User: Which surface does this nanobody cover on its target, a eukaryotic glutaredoxin domain-containing protein?

Target sequence: MSTFFRRLFYTTTPAMSEAAKQKAQKLIDENAVMVFSKSYCPYCTATKTKLKGMGAKYNVLELDQIDDGSAIQDALEKITGQRSVPNIFIGQKHIGGNSDFQALDNSESLIKAAGAL

Starting nanobody: QVQLQESGGGVVGPGGSLRLACAFSGRTSSINVMAWFRQTPGEERDFVAAIAWSGGITSYGDFVEGRFTITRDNAKNTVNLQMNFLKPEDTADYYCAADPLDGSGRLLTYWGQGTQVTVSS

The two are predicted to dock like this:
């Protein structure tokens, strides 16, 4: 009688990273304005407040409140070079963080062109 | 590296007020966000309030409903939480936390030891 055993090791796989990348890209593609956020972050709050004050249609994913938030944040860093939140997309274009968004002179025009005004 | 020290916890009746303080020391240029969280036994930590160290932008957890105010004093390296209209459900350990300005953006890296707030009749 041969004896063998299996040991299940928990590792991050290419499939897990690819799933997070696909989820992030889908959200970017499907939303005229997309904000990747953390619920406690005051910079994220400032971004959402400006978007709301403009009357913009936007979507938010709170990375600190979902199980795959870290994996999505890692994927966003690979896609954009930015790990920090808020991570903002308008018309599928990477805008950057809150300071980048607040500094845009043409934010209303970009959001309108994306169909969210 | 940053060290955080909370103070101001205690026992108060319903409807009362307390002012929590968090003093931090070390490299102040490494701080991006200061925050307060709370925890009751057997539960995860709840977000209470946060303030950006530069510029002073704030955010609050939904349960705060205008009752708490976070402020900062950059000259004294302190963050304060004014807690008004306290309810029994506000009873918890309150923790000060800091998010470093190191580009990681991952987690609140530095945590204090906590200060107990008890709201009871």

Expert: It covers the Cys-Pro-Tyr-Cys motif and its surroundings. The target presents P42, Y43 and T45 on a helix, with K38, Y40 and R83 in nearby loops. The binder's V33, A50, A52 and I57 gather around P42 and Y43, while its F47 and L108 lie against Y40. Binder S59 hydrogen-bonds to the Y40 backbone, and the backbone of binder S104 to R83.

Numbering runs sequentially along each chain, without an antibody scheme. All structures and binding effects here are computed, and none comes from a laboratory measurement.

User: Taking that nanobody as the parent sequence, does the L107→R/L108→I mutant gain or lose affinity?

Expert: It is predicted to lose affinity. In CDR3, L107 only grazes target K38, while L108 rests on Y40. The mutant has no reliable placement on the target. Positive charge near K38 or altered branching against Y40 could be responsible.

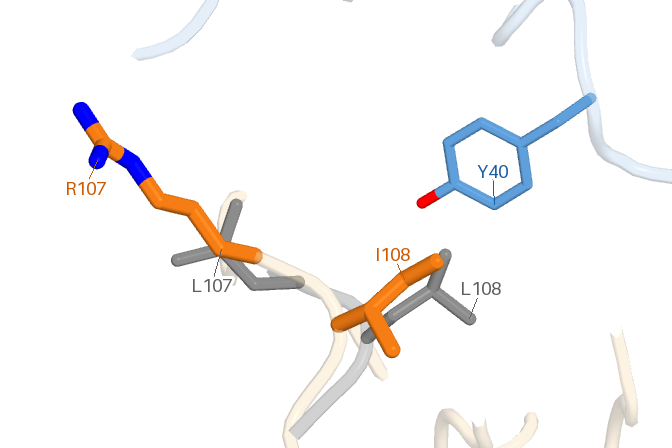
L107→R/L108→I overlaid on the parent's pose near target Y40, with old side chains gray, new ones orange and target residues blue. Throughout, dashed lines are the polar contacts of just the one model drawn; the discussion ignores those that don't recur across predictions.

User: Would I57→S bind less well than the parent sequence?

Expert: Yes, less well, by prediction. I57 in CDR2 covers target P42 and Y43, and with serine the model finds no convincing arrangement. A small polar side chain probably leaves those rings poorly covered.

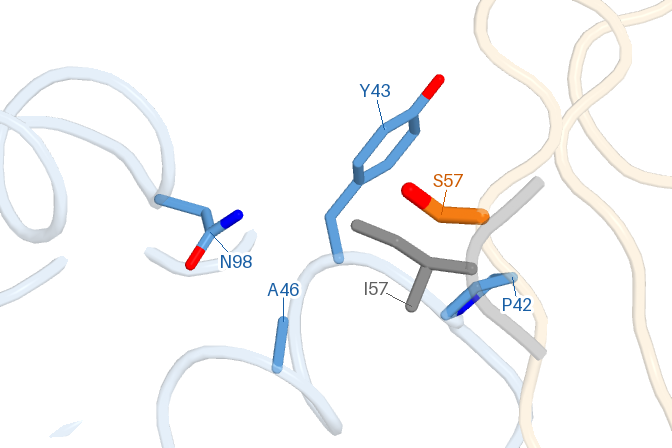
I57→S beside target P42, Y43 and A46.

User: Does I57→R/L108→R improve or worsen binding?

Expert: It worsens predicted binding, and the placement becomes uncertain. Both swaps put a charge where a hydrophobic side chain meets target rings, P42 and Y43 for I57 and Y40 for L108. Either could be costly.

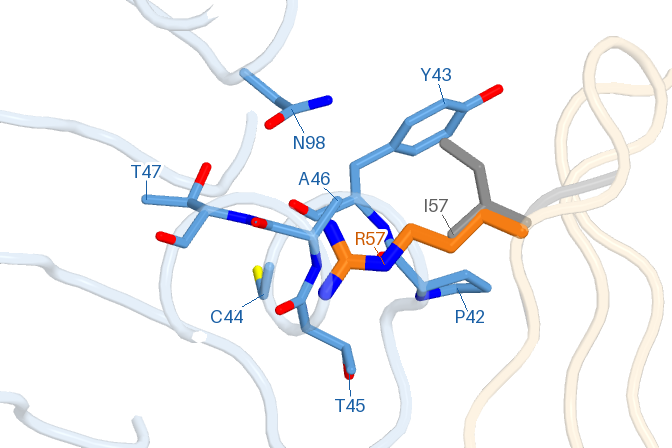
I57→R overlaid on the parent's pose near target P42, Y43 and A46.

User: If the parent sequence acquires I57→W/R106→W, which way does binding move?

Expert: Downward, the model says, with no dependable pose. Tryptophan may be too bulky for I57's place on target P42 and Y43. R106 in CDR3 only brushes K38, but its replacement could also contribute.

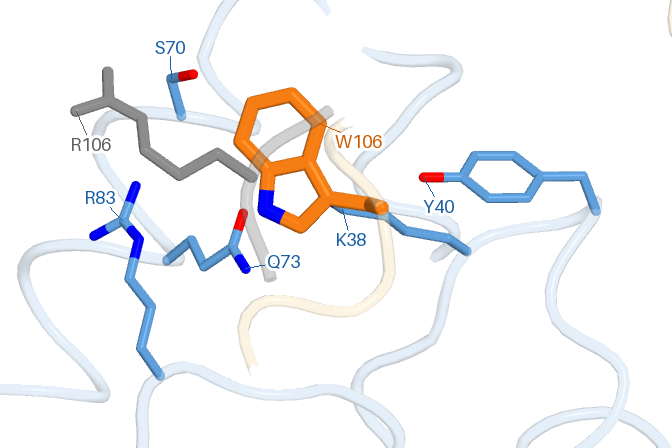
R106→W overlaid on the parent's pose near target K38, Y40 and R83.

User: How would I57→V/G103→Q change the interaction?

Expert: It is expected to weaken it. Valine shortens the side chain covering target P42 and Y43, and glutamine replaces a flexible CDR3 glycine at the edge of R83. Without a trustworthy pose, the cause stays open.

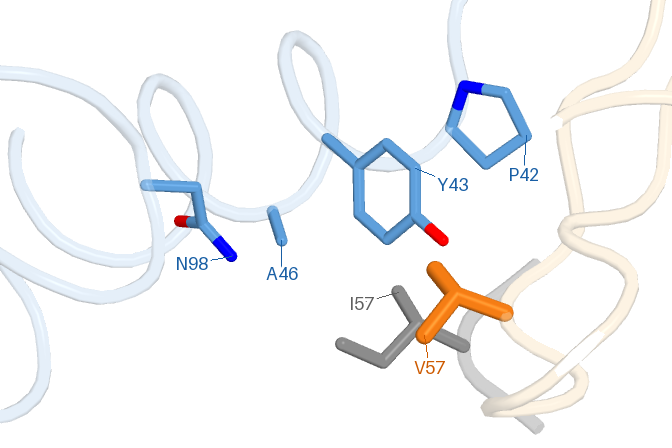
I57→V beside target P42, Y43 and A46.

User: Is N32→M/I51→S a gain or a loss in affinity?

Expert: A predicted loss. N32 in CDR1 skims target Y43, and I51 in CDR2 skims P42. Such light contacts don't explain why the mutant lacks a settled pose, though I51 may support the CDR2 loop from within.

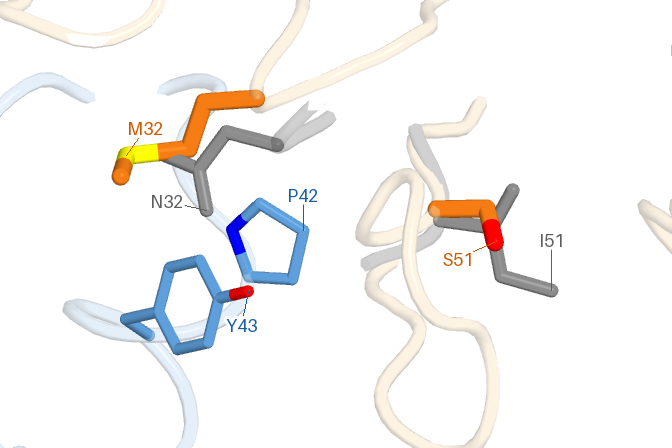
N32→M/I51→S near target P42 and Y43.

User: Would N32→H/I57→P bind less well than the parent sequence?

Expert: No, about as well in the model. H32 meets target Y43 more fully than asparagine does, and P57 keeps the contact with P42 and Y43, but binder S104 loses its backbone hydrogen bond to R83. These changes may cancel, and the parent sequence stays.

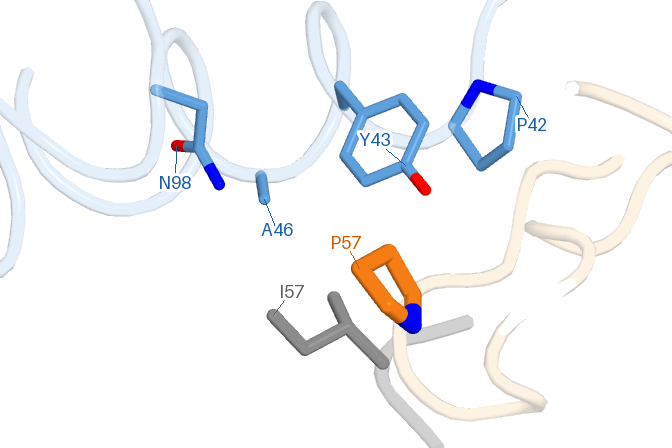
I57→P beside target P42, Y43 and A46.

User: Is binding better or worse with N32→I/I57→S?

Expert: Worse, by prediction, with no clear placement. Serine again removes the hydrophobic cover on target P42 and Y43, a swap that is unfavorable alone. Isoleucine at 32, near Y43, does not rescue it.

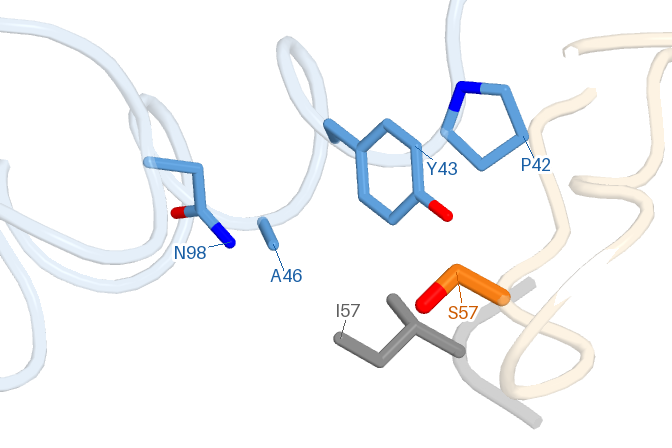
I57→S near target P42, Y43 and A46.

User: Suppose the parent sequence takes N32→Y/L107→G. Where does binding go?

Expert: Sharply upward, according to the prediction. Y32 lies against target Y43, which asparagine hardly reaches, while G107 stays in light contact with K38 and also brushes Y40. Aromatic packing may help, and glycine may let CDR3 settle, but their contributions can't be separated. This mutant becomes the parent sequence.

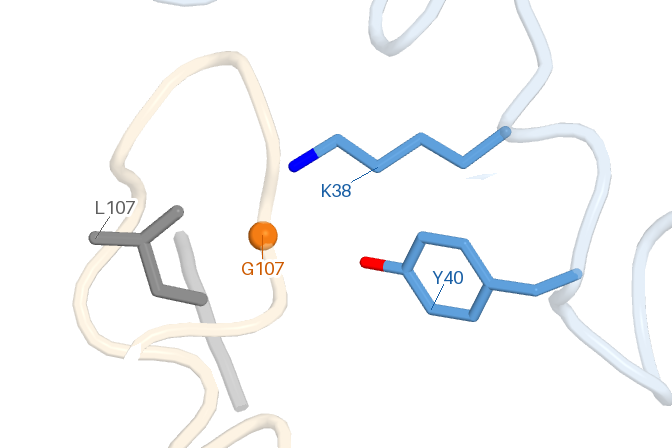
L107→G near target K38 and Y40.

User: What would A50→H/S59→G do to the interaction?

Expert: It would greatly weaken it in the model, leaving no credible pose. In CDR2, A50 sits against target P42, where histidine may not fit. Glycine removes the S59 side chain, which hydrogen-bonds to the Y40 backbone and touches P42 and T45.

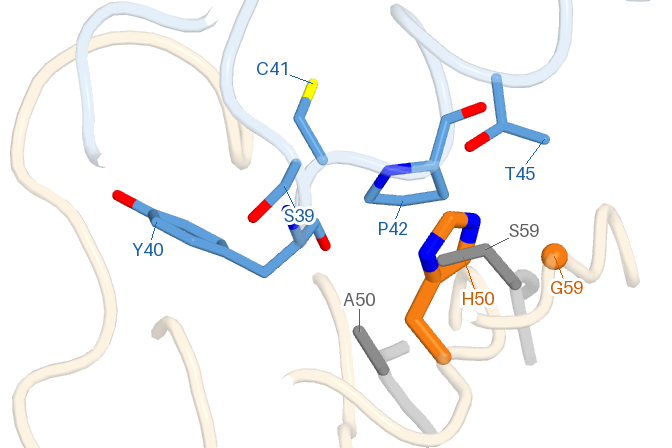
A50→H/S59→G beside target Y40, P42 and T45.

User: Does G107→R/L108→I gain or lose affinity?

Expert: It loses a great deal of predicted affinity. R107 grazes target K38 and Y40 as glycine does, and I108 still meets Y40. Binder S54 even gains a hydrogen bond to Y43, and binder D99 a salt bridge with K38, so the contacts don't account for the loss.

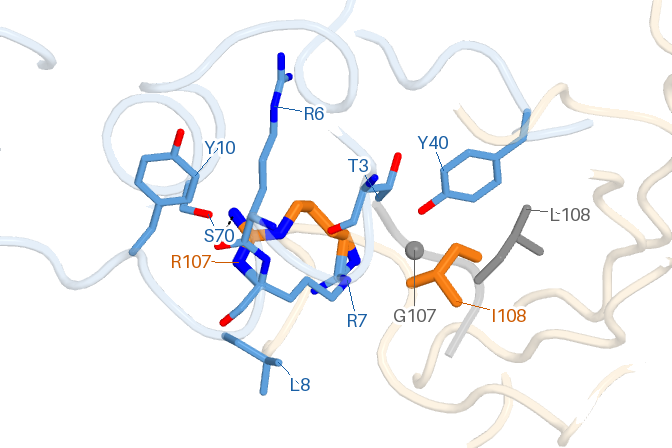
G107→R/L108→I near target Y40 and residues including R6, R7 and L8.

User: Would I57→V/D102→W bind less well than the parent sequence?

Expert: Yes, far less well, as computed. V57 keeps target P42 but no longer reaches Y43. In CDR3, W102 touches R83 as faintly as aspartate does, and gives up a negative charge near that arginine. Either change may matter.

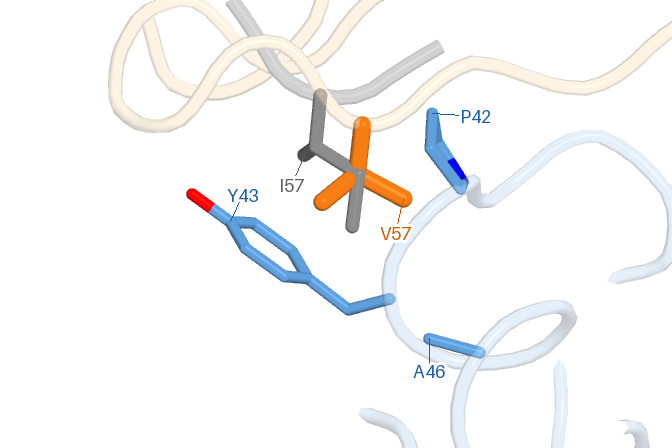
I57→V beside target P42, Y43 and A46.

User: Does I57→V/G103→A help or hurt binding?

Expert: It hurts predicted binding. Valine again loses target Y43. The backbone at binder position 103 trades its hydrogen bond to R83 for bonds to K38 and Q73, while binder D102 and S104 gain bonds to R83. Binder S59 switches from the Y40 backbone to T45. The new polar contacts apparently fail to offset the losses.

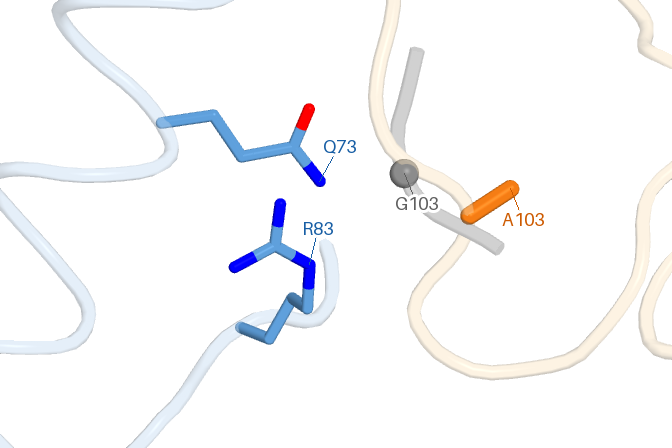
G103→A near target Q73 and R83.

User: With S59→N/L108→H in the parent sequence, which way would binding move?

Expert: Steeply downward, the model suggests, with no secure placement. Both positions meet target Y40, S59 at its backbone and L108 through packing. Asparagine may be too long for serine's hydrogen bond, and histidine is more polar than leucine.

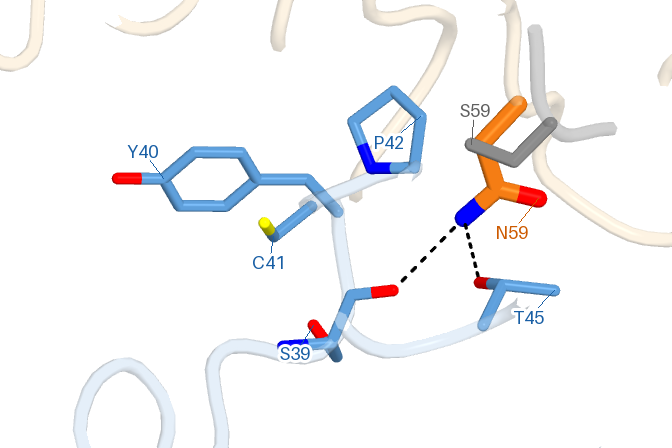
S59→N beside target Y40, P42 and T45.

User: How would I57→R/G107→L affect the interaction?

Expert: It is predicted to weaken it severely, and the pose is unresolved. Arginine brings charge to the hydrophobic contact with target P42 and Y43, while leucine restores bulk near K38 and Y40. Neither can be blamed alone.

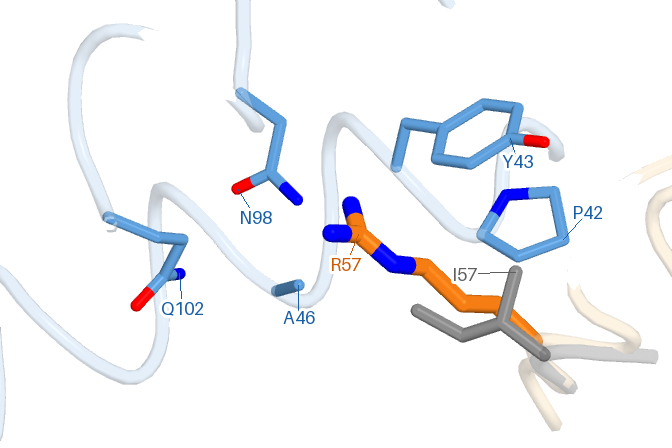
I57→R overlaid on the parent's pose near target P42, Y43 and A46.

User: Does I57→L lose or gain affinity?

Expert: It gains predicted affinity. Leucine covers target P42 and Y43 as isoleucine does, while binder A52 now meets P42 and the backbone of binder G105 hydrogen-bonds to K38. Moving the branch outward at the same size seems to seat the binder better. The parent sequence now carries L57.

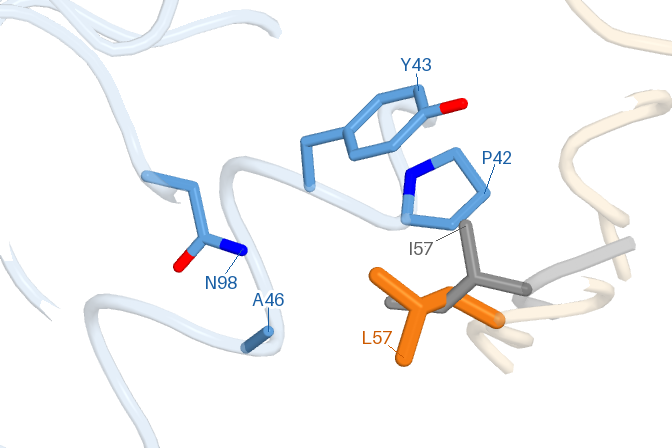
I57→L beside target P42, Y43 and A46.

User: Would D99→E/R106→Y bind less well than the parent sequence?

Expert: No, it is expected to bind better. In CDR3, E99 preserves aspartate's hydrogen bond to target Y40. R106 has no lasting contact, whereas Y106 leans on R83 and removes a like charge from its vicinity. That may outweigh the lost backbone hydrogen bonds from binder S54 to Y43 and S104 to R83, and the lost contact of S59 with P42. Both swaps carry forward, with the credit unassigned.

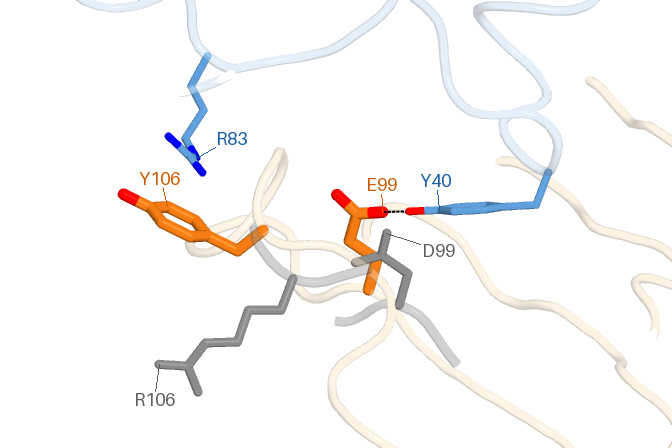
D99→E/R106→Y near target Y40 and R83.

User: Does S59→V/G107→L improve or worsen binding?

Expert: It worsens it greatly in the model, and the binder shifts. V59 touches target Y40 and P42 but lacks serine's hydroxyl for the backbone bond. L107 goes from glycine's light touch to packing against L8, K38, Y40 and D64.

Binder Y32 gains a hydrogen bond to the V85 backbone, and framework F37 and E44 reach target F4 and S2. However, binder L57 leaves A46, G105 loses its bond to Q73, and Y106 leaves R83. The new contacts appear a poor exchange for the original seating.

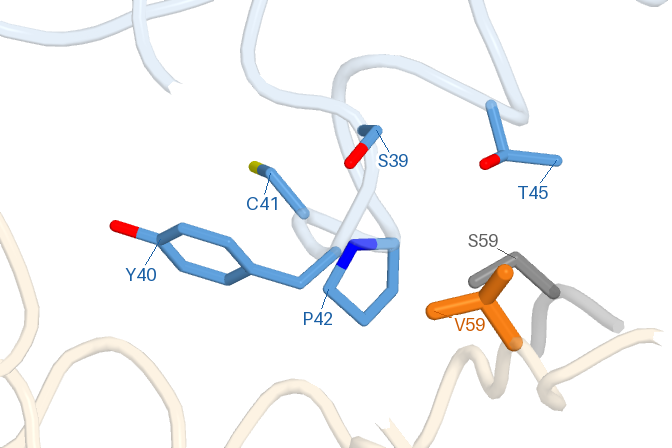
S59→V beside target Y40, P42 and T45.

User: If the parent sequence acquires Y32→R/Y106→N, where does binding move?

Expert: Upward, by prediction. R32 keeps tyrosine's contact with target Y43 and adds a hydrogen bond to the V85 backbone, so a long side chain with a polar tip can evidently do both jobs. N106 gives up the packing against R83, only brushing it and K38, but binder S104 regains its backbone bond to R83. Either swap may drive the gain, and both are kept.

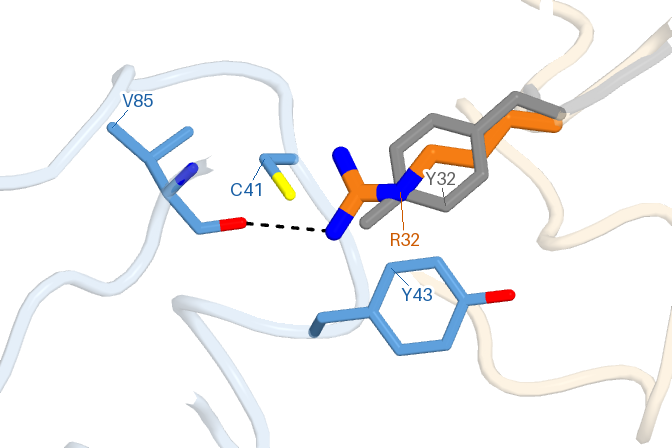
Y32→R near target C41, Y43 and V85.

User: Which design is best overall?

Expert: That last mutant, which differs from the start by N32→R/I57→L/D99→E/R106→N/L107→G. It is predicted to bind far better than the starting nanobody, and its interface is modelled with confidence.

Final nanobody: QVQLQESGGGVVGPGGSLRLACAFSGRTSSIRVMAWFRQTPGEERDFVAAIAWSGGLTSYGDFVEGRFTITRDNAKNTVNLQMNFLKPEDTADYYCAAEPLDGSGNGLTYWGQGTQVTVSS

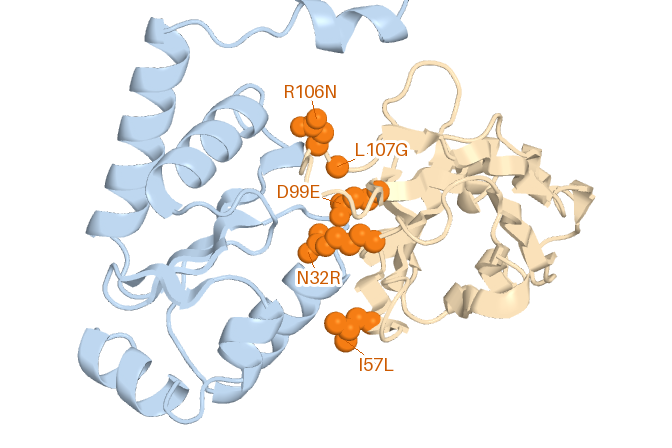
The whole final complex, with the target pale blue, the binder pale orange and side chains that differ from the start as orange spheres.

User: What does this target want from a binder?

Expert: The predictions favor close, mostly hydrophobic cover over target Y40, P42 and Y43. Leucine at binder position 57, the only gain traced to a single swap, spans P42, Y43 and A46. Small V33, A50 and A52 surround P42, while F47 and L108 lie against Y40.

Around that core, they favor well-placed hydrogen bonds: binder S59 to the Y40 backbone, E99 to Y40, and the backbone of S104 and G105 to R83, K38 and Q73. Position 32 suits a side chain that lies along Y43, such as tyrosine or arginine, the latter also reaching the V85 backbone. Glycine at 107 accompanies the best designs, and position 106 does well without arginine.

They disfavor serine at 57 and, on evidence from paired swaps, valine, arginine or tryptophan there, bulk at 50 or 107, and replacing S59 or L108. Extra contacts are no guarantee, since several mutants gain them while predicted binding falls.